User: A tyrosine on a helix of the target, nuclear receptor 2C2-associated protein from Mortierellaceae, sits amid the loops of a nanobody binder. These are the sequences.

Target: MTSLLNTDCRIKVSSVLNRETALYGKQFLTDDSEETCWNSESGSPQFIVMDFGRKVQVETIQLMFQGGFQVPETQGMTTSRVKIIFESSTDFFGRITIYKLDILGHDV

Starting nanobody: QVQLQESGGGLVQPGGSLRLSCAASGTIVSISDMGWYRQAPGKERELVASILWRGAIHYAESVEGRFTISRDNVKNTLYLQMNSLKPEDTAMYYCRDIILNSWGQGTQVTVSS

Folding the sequences together gives this model.
Amino acid sequence: MTSLLNTDCRIKVSSVLNRETALYGKQFLTDDSEETCWNSESGSPQFIVMDFGRKVQVETIQLMFQGGFQVPETQGMTTSRVKIIFESSTDFFGRITIYKLDILGHDV
Amino acid sequence: QVQLQESGGGLVQPGGSLRLSCAASGTIVSISDMGWYRQAPGKERELVASILWRGAIHYAESVEGRFTISRDNVKNTLYLQMNSLKPEDTAMYYCRDIILNSWGQGTQVTVSS
Repeated sequence: MTSLLNTDCRIKVSSVLNRETALYGKQFLTDDSEETCWNSESGSPQFIVMDFGRKVQVETIQLMFQGGFQVPETQGMTTSRVKIIFESSTDFFGRITIYKLDILGHDV
Repeated sequence: QVQLQESGGGLVQPGGSLRLSCAASGTIVSISDMGWYRQAPGKERELVASILWRGAIHYAESVEGRFTISRDNVKNTLYLQMNSLKPEDTAMYYCRDIILNSWGQGTQVTVSS
């Protein structure tokens, strides 16, 4: 299992707080820092779309929220694109804050 | 009720230094995302520097290497140390709690010979 997020992977996010991409943009999902983050606007749903540009088998999704990492289990799906949808937020303002994102799996 | 009060602005010659302070009440600068912004006459307000809750620091390219953002958790104060000032740094400088979207009244910085 290796990271499926390489330089050819395109990432899009639903929104960025105050449109300040220099502070909270999508680049901070994969910059290997636990101090930087993507921070969305308020409201639901918010989402992240990852286009791998190739077929992959997704095994693990890793997300670092303000309170720590979450690693939802998968059944191993084959795809070229993943969309993570955040239907609600525990944040007082209804925002999504993600400090790190990784997708682990295998090239097909 | 969040109040942010900037101070430390003034008139300075090119190459000089100033230190801006932002005293906060009703917010805690160490657990919020804080920033300094500036607005020159006829221009849009722009980000100068930020310090995020987990410690990430960002500088606008035009000030990187010359300005330093910091915070003091004991005094609940945000700072901007401005060195090697240039005429293009002339602007009204604002402190902001980015999470609460709260702004100070601003402090004027004028760099002129």

What surrounds that tyrosine?

Expert: The target's Tyr24 touches binder Asp33, Leu52 and Ile98, with target Glu20 and Leu23 nearby. Numbering runs sequentially along each chain, without an antibody scheme. All structures and effects here come from comparing computed models, not from measurement.

User: What happens with arginine 54 to histidine plus isoleucine 98 to leucine?

Expert: Binder Arg54, in CDR2, hydrogen-bonds to the target's Glu34 backbone and lies against its Glu35 and Tyr99. Ile98, in CDR3, meets Tyr24. The variant is predicted to be very harmful. It has no reliable placement, and neither mutation can be blamed separately.

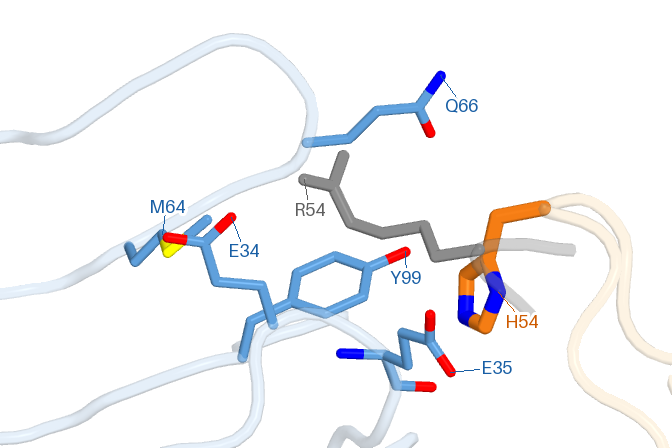
Arginine 54 to histidine near target Glu34, Glu35 and Tyr99, with the old side chain gray, the new orange and the target blue. Only one of the repeated predictions is pictured each time, with dashes for its possible hydrogen bonds; the description keeps to bonds found in a majority of the models.

User: And leucine 52 to isoleucine with arginine 96 to methionine?

Expert: Leu52 rests on target Tyr24, and CDR3's Arg96 forms a salt bridge with target Glu20. The pair is predicted to impair binding severely, leaving the pose uncertain. Methionine cannot form that bridge, though altered branching at 52 may also matter.

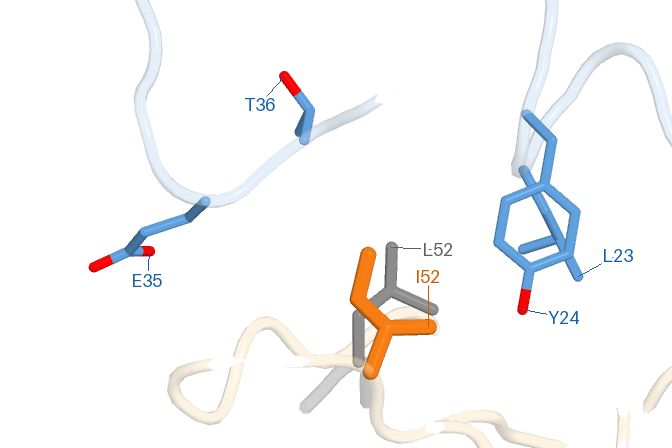
Leucine 52 to isoleucine near target Leu23 and Tyr24.

User: What about isoleucine 98 to threonine?

Expert: Ile98 offers a hydrocarbon surface to the target's Tyr24. This mutation is predicted to be harmful, and no dependable pose emerges. Threonine is smaller and more polar, so it probably covers the ring less well.

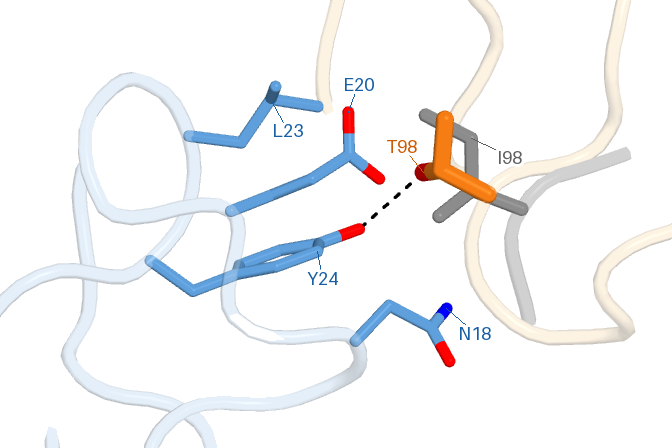
Isoleucine 98 to threonine near target Glu20, Leu23 and Tyr24.

User: Arginine 54 to glutamate?

Expert: Arg54 reaches the target's Glu34, Glu35 and Tyr99. Reversing its charge is predicted to impair binding greatly. The placement is unreliable, but repulsion from that acidic loop is a plausible cause.

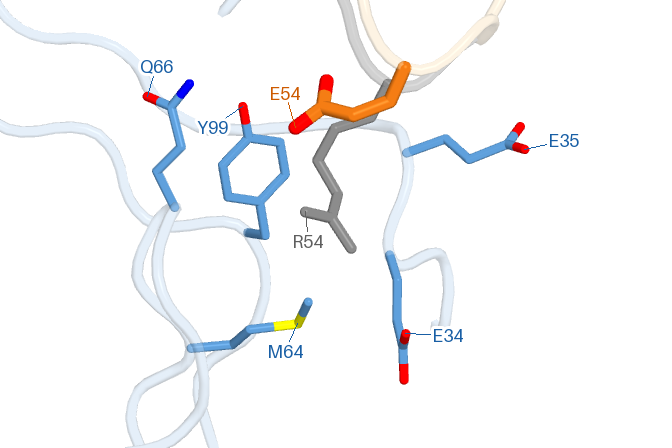
Arginine 54 to glutamate, overlaid on the earlier pose, near target Glu34, Glu35 and Tyr99.

User: How does histidine 58 to tyrosine fare?

Expert: His58, in CDR2, leans on target Leu23. The swap is predicted to be harmless, with no real gain, so the starting design remains the incumbent. Tyr58 touches both Ala22 and Leu23, suggesting that this helix accommodates either ring.

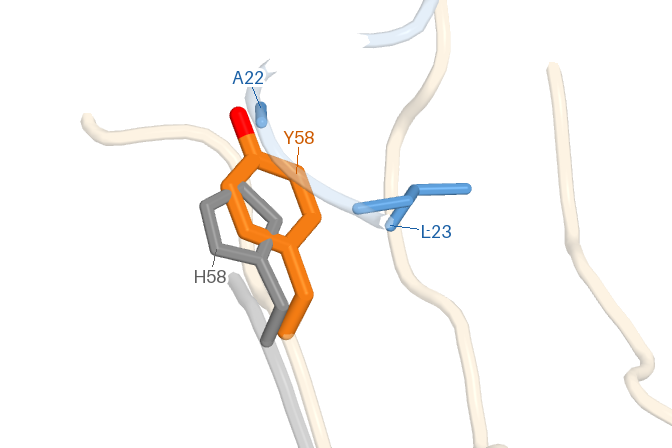
Histidine 58 to tyrosine beside target Ala22 and Leu23.

User: Suppose isoleucine 31 to asparagine accompanies histidine 58 to tyrosine.

Expert: Ile31, in CDR1, has no consistent target contact, while His58 meets Leu23. Together the mutations are predicted to improve binding, and both enter the new incumbent. Tyr58 again touches Ala22 and Leu23, and binder Ser50 now reaches Leu23. Since Tyr58 alone is neutral, Asn31 seems to contribute, perhaps only in combination. It makes no steady contact either, so its role is unexplained.

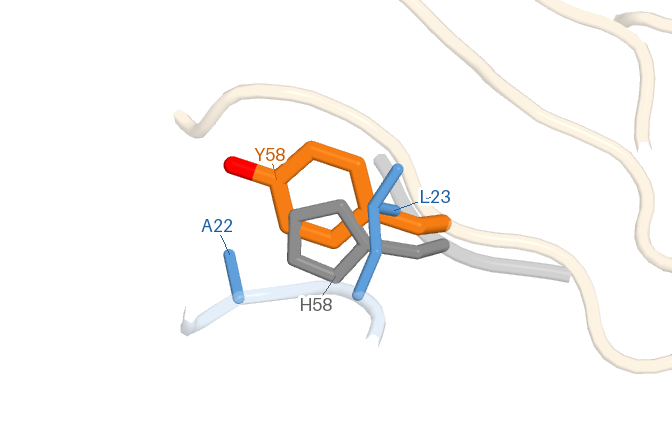
Histidine 58 to tyrosine in the double variant, beside target Ala22 and Leu23.

User: What of isoleucine 98 to lysine with isoleucine 99 to tyrosine?

Expert: Ile98 sits against target Tyr24, and the backbone of Ile99 hydrogen-bonds to target Arg95. This variant is predicted to be highly harmful and finds no convincing pose. A charge at 98 or a bulky ring at 99 could disturb CDR3's fit.

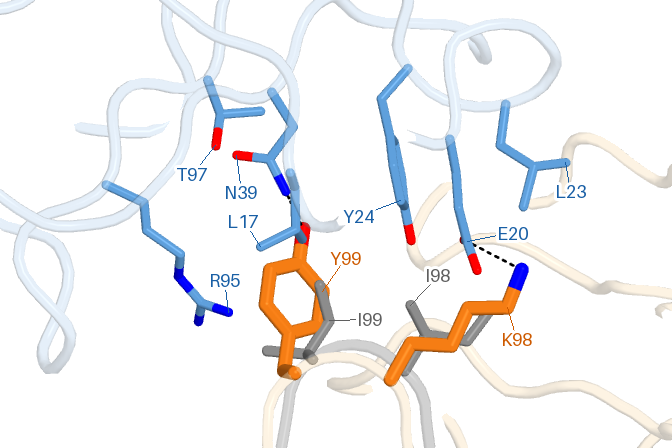
Isoleucine 98 to lysine and isoleucine 99 to tyrosine near target Tyr24 and Arg95.

User: And glycine 55 to isoleucine with isoleucine 99 to tyrosine?

Expert: Gly55, in CDR2, only grazes target Glu35, while Ile99 makes its backbone bond to Arg95. These mutations are predicted to impair binding sharply, with no trustworthy placement. Glycine permits turns that isoleucine strains, but the change at 99 could equally be responsible.

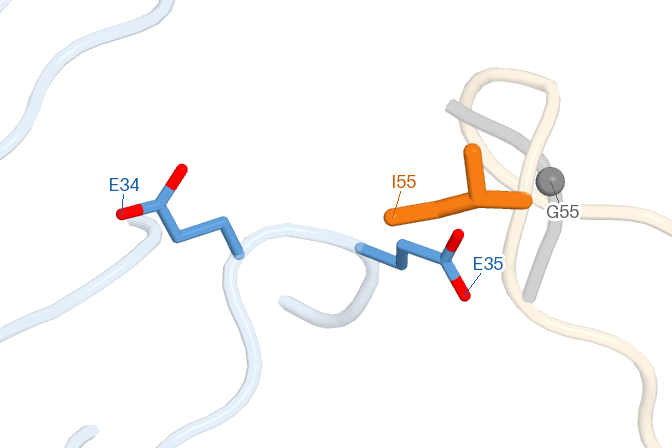
Glycine 55 to isoleucine, overlaid on the earlier pose, near target Glu34 and Glu35.

User: What does leucine 100 to threonine do?

Expert: Leu100, in CDR3, contacts target Phe93. The mutation is predicted to be helpful and joins the incumbent. Thr100 still touches Phe93, so the contacts offer no explanation; a smaller, polar group may suit a partly exposed position.

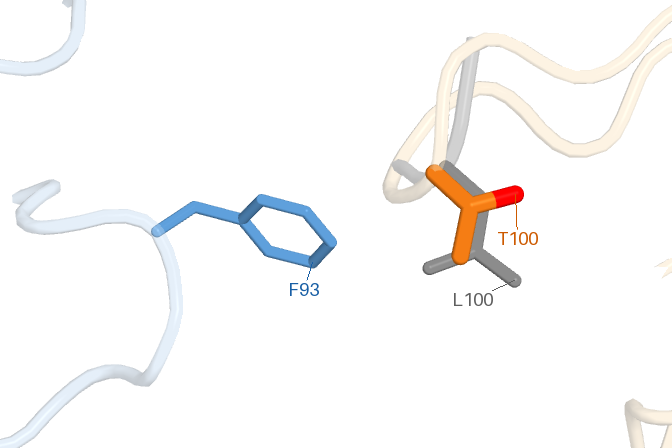
Leucine 100 to threonine beside target Phe93.

User: Leucine 52 to isoleucine with isoleucine 98 to phenylalanine?

Expert: Both original residues press against the target's Tyr24. Replacing them is predicted to be very harmful, and the pose becomes uncertain. Both new side chains are hydrophobic, so shape probably matters here, although the individual effects are unresolved.

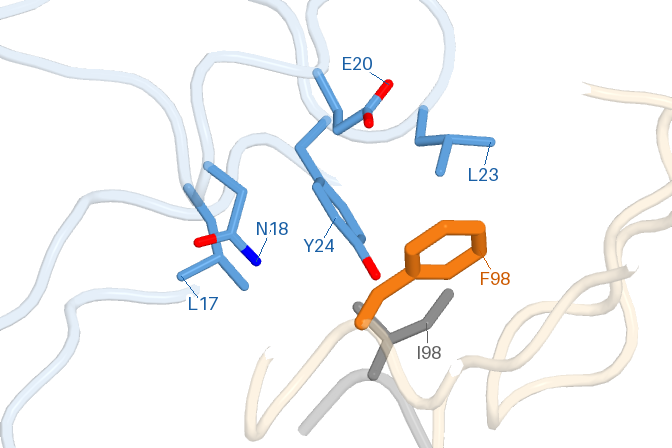
Isoleucine 98 to phenylalanine near target Leu23 and Tyr24.

User: How about tryptophan 53 to arginine?

Expert: In the incumbent, CDR2's Trp53 lies against target Gln66 and Tyr99. Arginine is predicted to improve binding and is carried forward. It only brushes those residues, while framework Tyr37 adds close contact with target Glu20. Shedding the bulky ring may let the nanobody settle better, and positive charge may suit the nearby acidic loop.

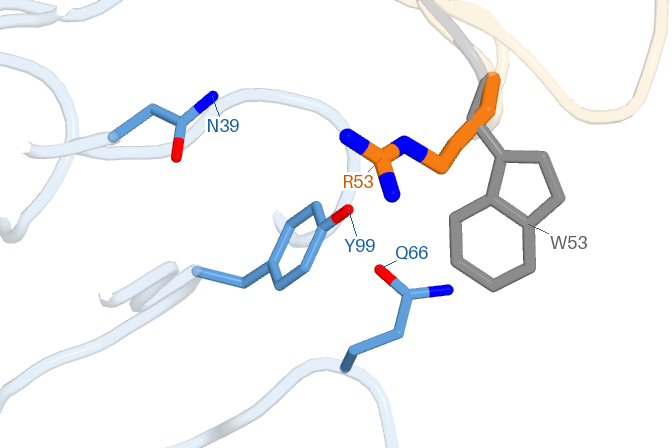
Tryptophan 53 to arginine near target Gln66 and Tyr99.

User: And arginine 54 to aspartate with isoleucine 99 to tyrosine?

Expert: Arg54 now hydrogen-bonds to the target's Gln66 backbone, still touching its Glu35 and Tyr99. Binder Ile99 contacts Phe93 and bonds to Arg95. The combination is predicted to impair binding heavily. No pose is reliable; aspartate may be repelled as glutamate seems to be, and the new tyrosine's share is unknown.

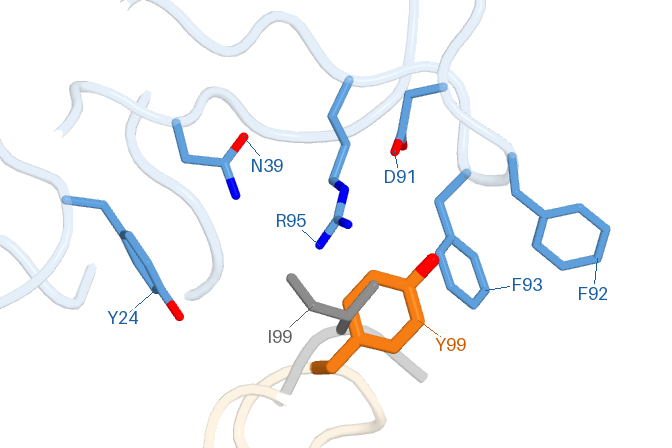
Isoleucine 99 to tyrosine near target Phe93 and Arg95.

User: What about arginine 54 to serine?

Expert: Arg54 spans the target's Glu35, Gln66 and Tyr99. Serine is predicted to be very harmful. It touches Glu35 and hydrogen-bonds to its backbone, but reaches neither Gln66 nor Tyr99. Binder Leu52 also loses target Tyr24, and binder Ala56 loses target Thr36. Arginine's length and charge apparently hold CDR2 in place.

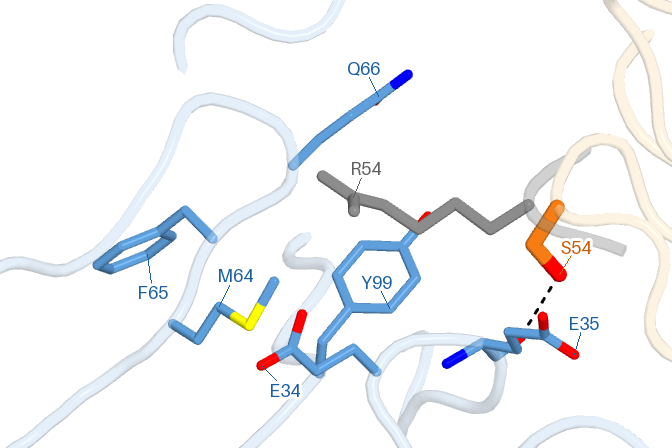
Arginine 54 to serine near target Glu35, Gln66 and Tyr99.

User: Arginine 53 to glycine?

Expert: Arg53 makes only glancing contact with target Gln66 and Tyr99. Removing its side chain is predicted to impair binding. Gly53 has no steady contact, and lost charge or a floppier loop could account for the decline.

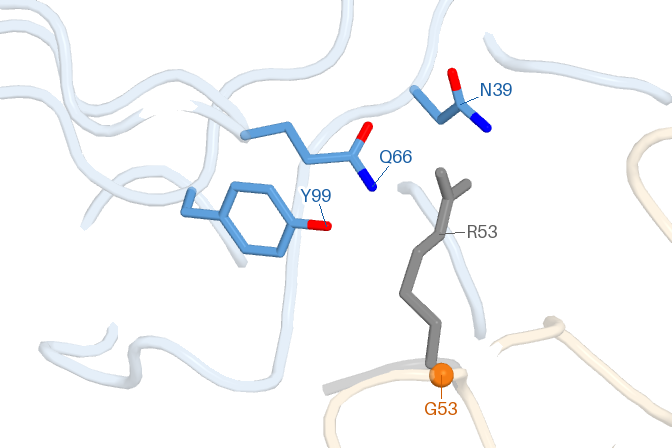
Arginine 53 to glycine near target Gln66 and Tyr99.

User: And isoleucine 57 to threonine?

Expert: Ile57, in CDR2, has no regular contact with the target. The mutation is predicted to be harmless but brings no clear gain, so the incumbent stays. Thr57 also sits clear of the interface, which probably explains the tolerance.

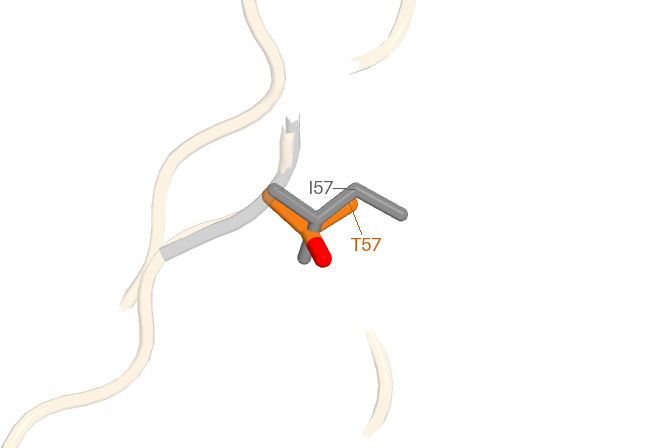
Isoleucine 57 to threonine, with no target residue close enough to draw.

User: What happens with arginine 96 to aspartate?

Expert: Arg96 supplies the salt bridge to target Glu20. Aspartate is predicted to be severely harmful. The model cannot place this variant with confidence, plausibly because like charges replace an attracting pair.

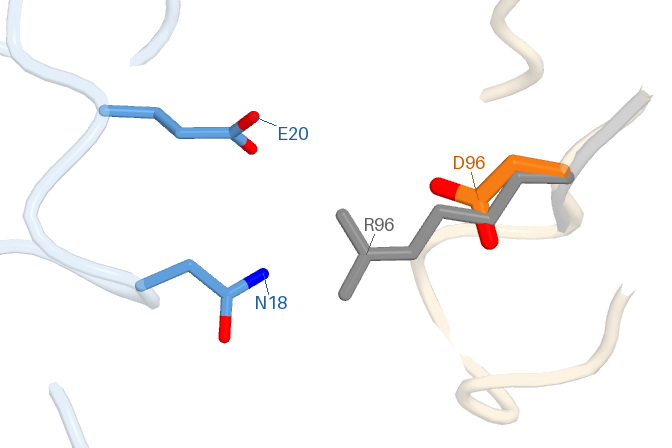
Arginine 96 to aspartate, overlaid on the earlier pose, near target Asn18 and Glu20.

User: Which design comes out best?

Expert: It carries isoleucine 31 to asparagine, tryptophan 53 to arginine, histidine 58 to tyrosine and leucine 100 to threonine. It is predicted to bind far better than the start, with moderate confidence in the modelled interface.

Final nanobody: QVQLQESGGGLVQPGGSLRLSCAASGTIVSNSDMGWYRQAPGKERELVASILRRGAIYYAESVEGRFTISRDNVKNTLYLQMNSLKPEDTAMYYCRDIITNSWGQGTQVTVSS

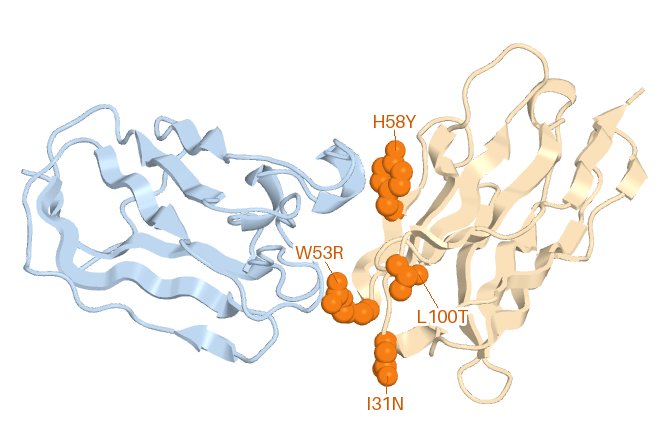
The whole final complex, with the target pale blue, the binder pale orange and side chains that differ from the start as orange spheres.

User: So what does this target want from a binder?

Expert: The predictions favor arginines facing its acidic residues: binder Arg96 pairs with Glu20, supported by a hydrogen bond from Tyr37, and Arg54 stretches across the target's Glu35, Gln66 and Tyr99. They also favor fitted aliphatic side chains, Leu52 and Ile98, against target Tyr24, with Asp33 providing a hydrogen bond. Binder Leu47, Ser50 and a ring at 58 cover Leu23, while Ile99 meets Phe93 and bonds through its backbone to Arg95.

At the edges, the models prefer arginine at 53, threonine at 100 and, alongside Tyr58, asparagine at 31. They argue against acids at 54 or 96, serine at 54, glycine at 53 and threonine at 98. Isoleucine at 52 or 55, tyrosine at 99 and the other replacements at 98 also warrant caution, though they appear only in paired mutations.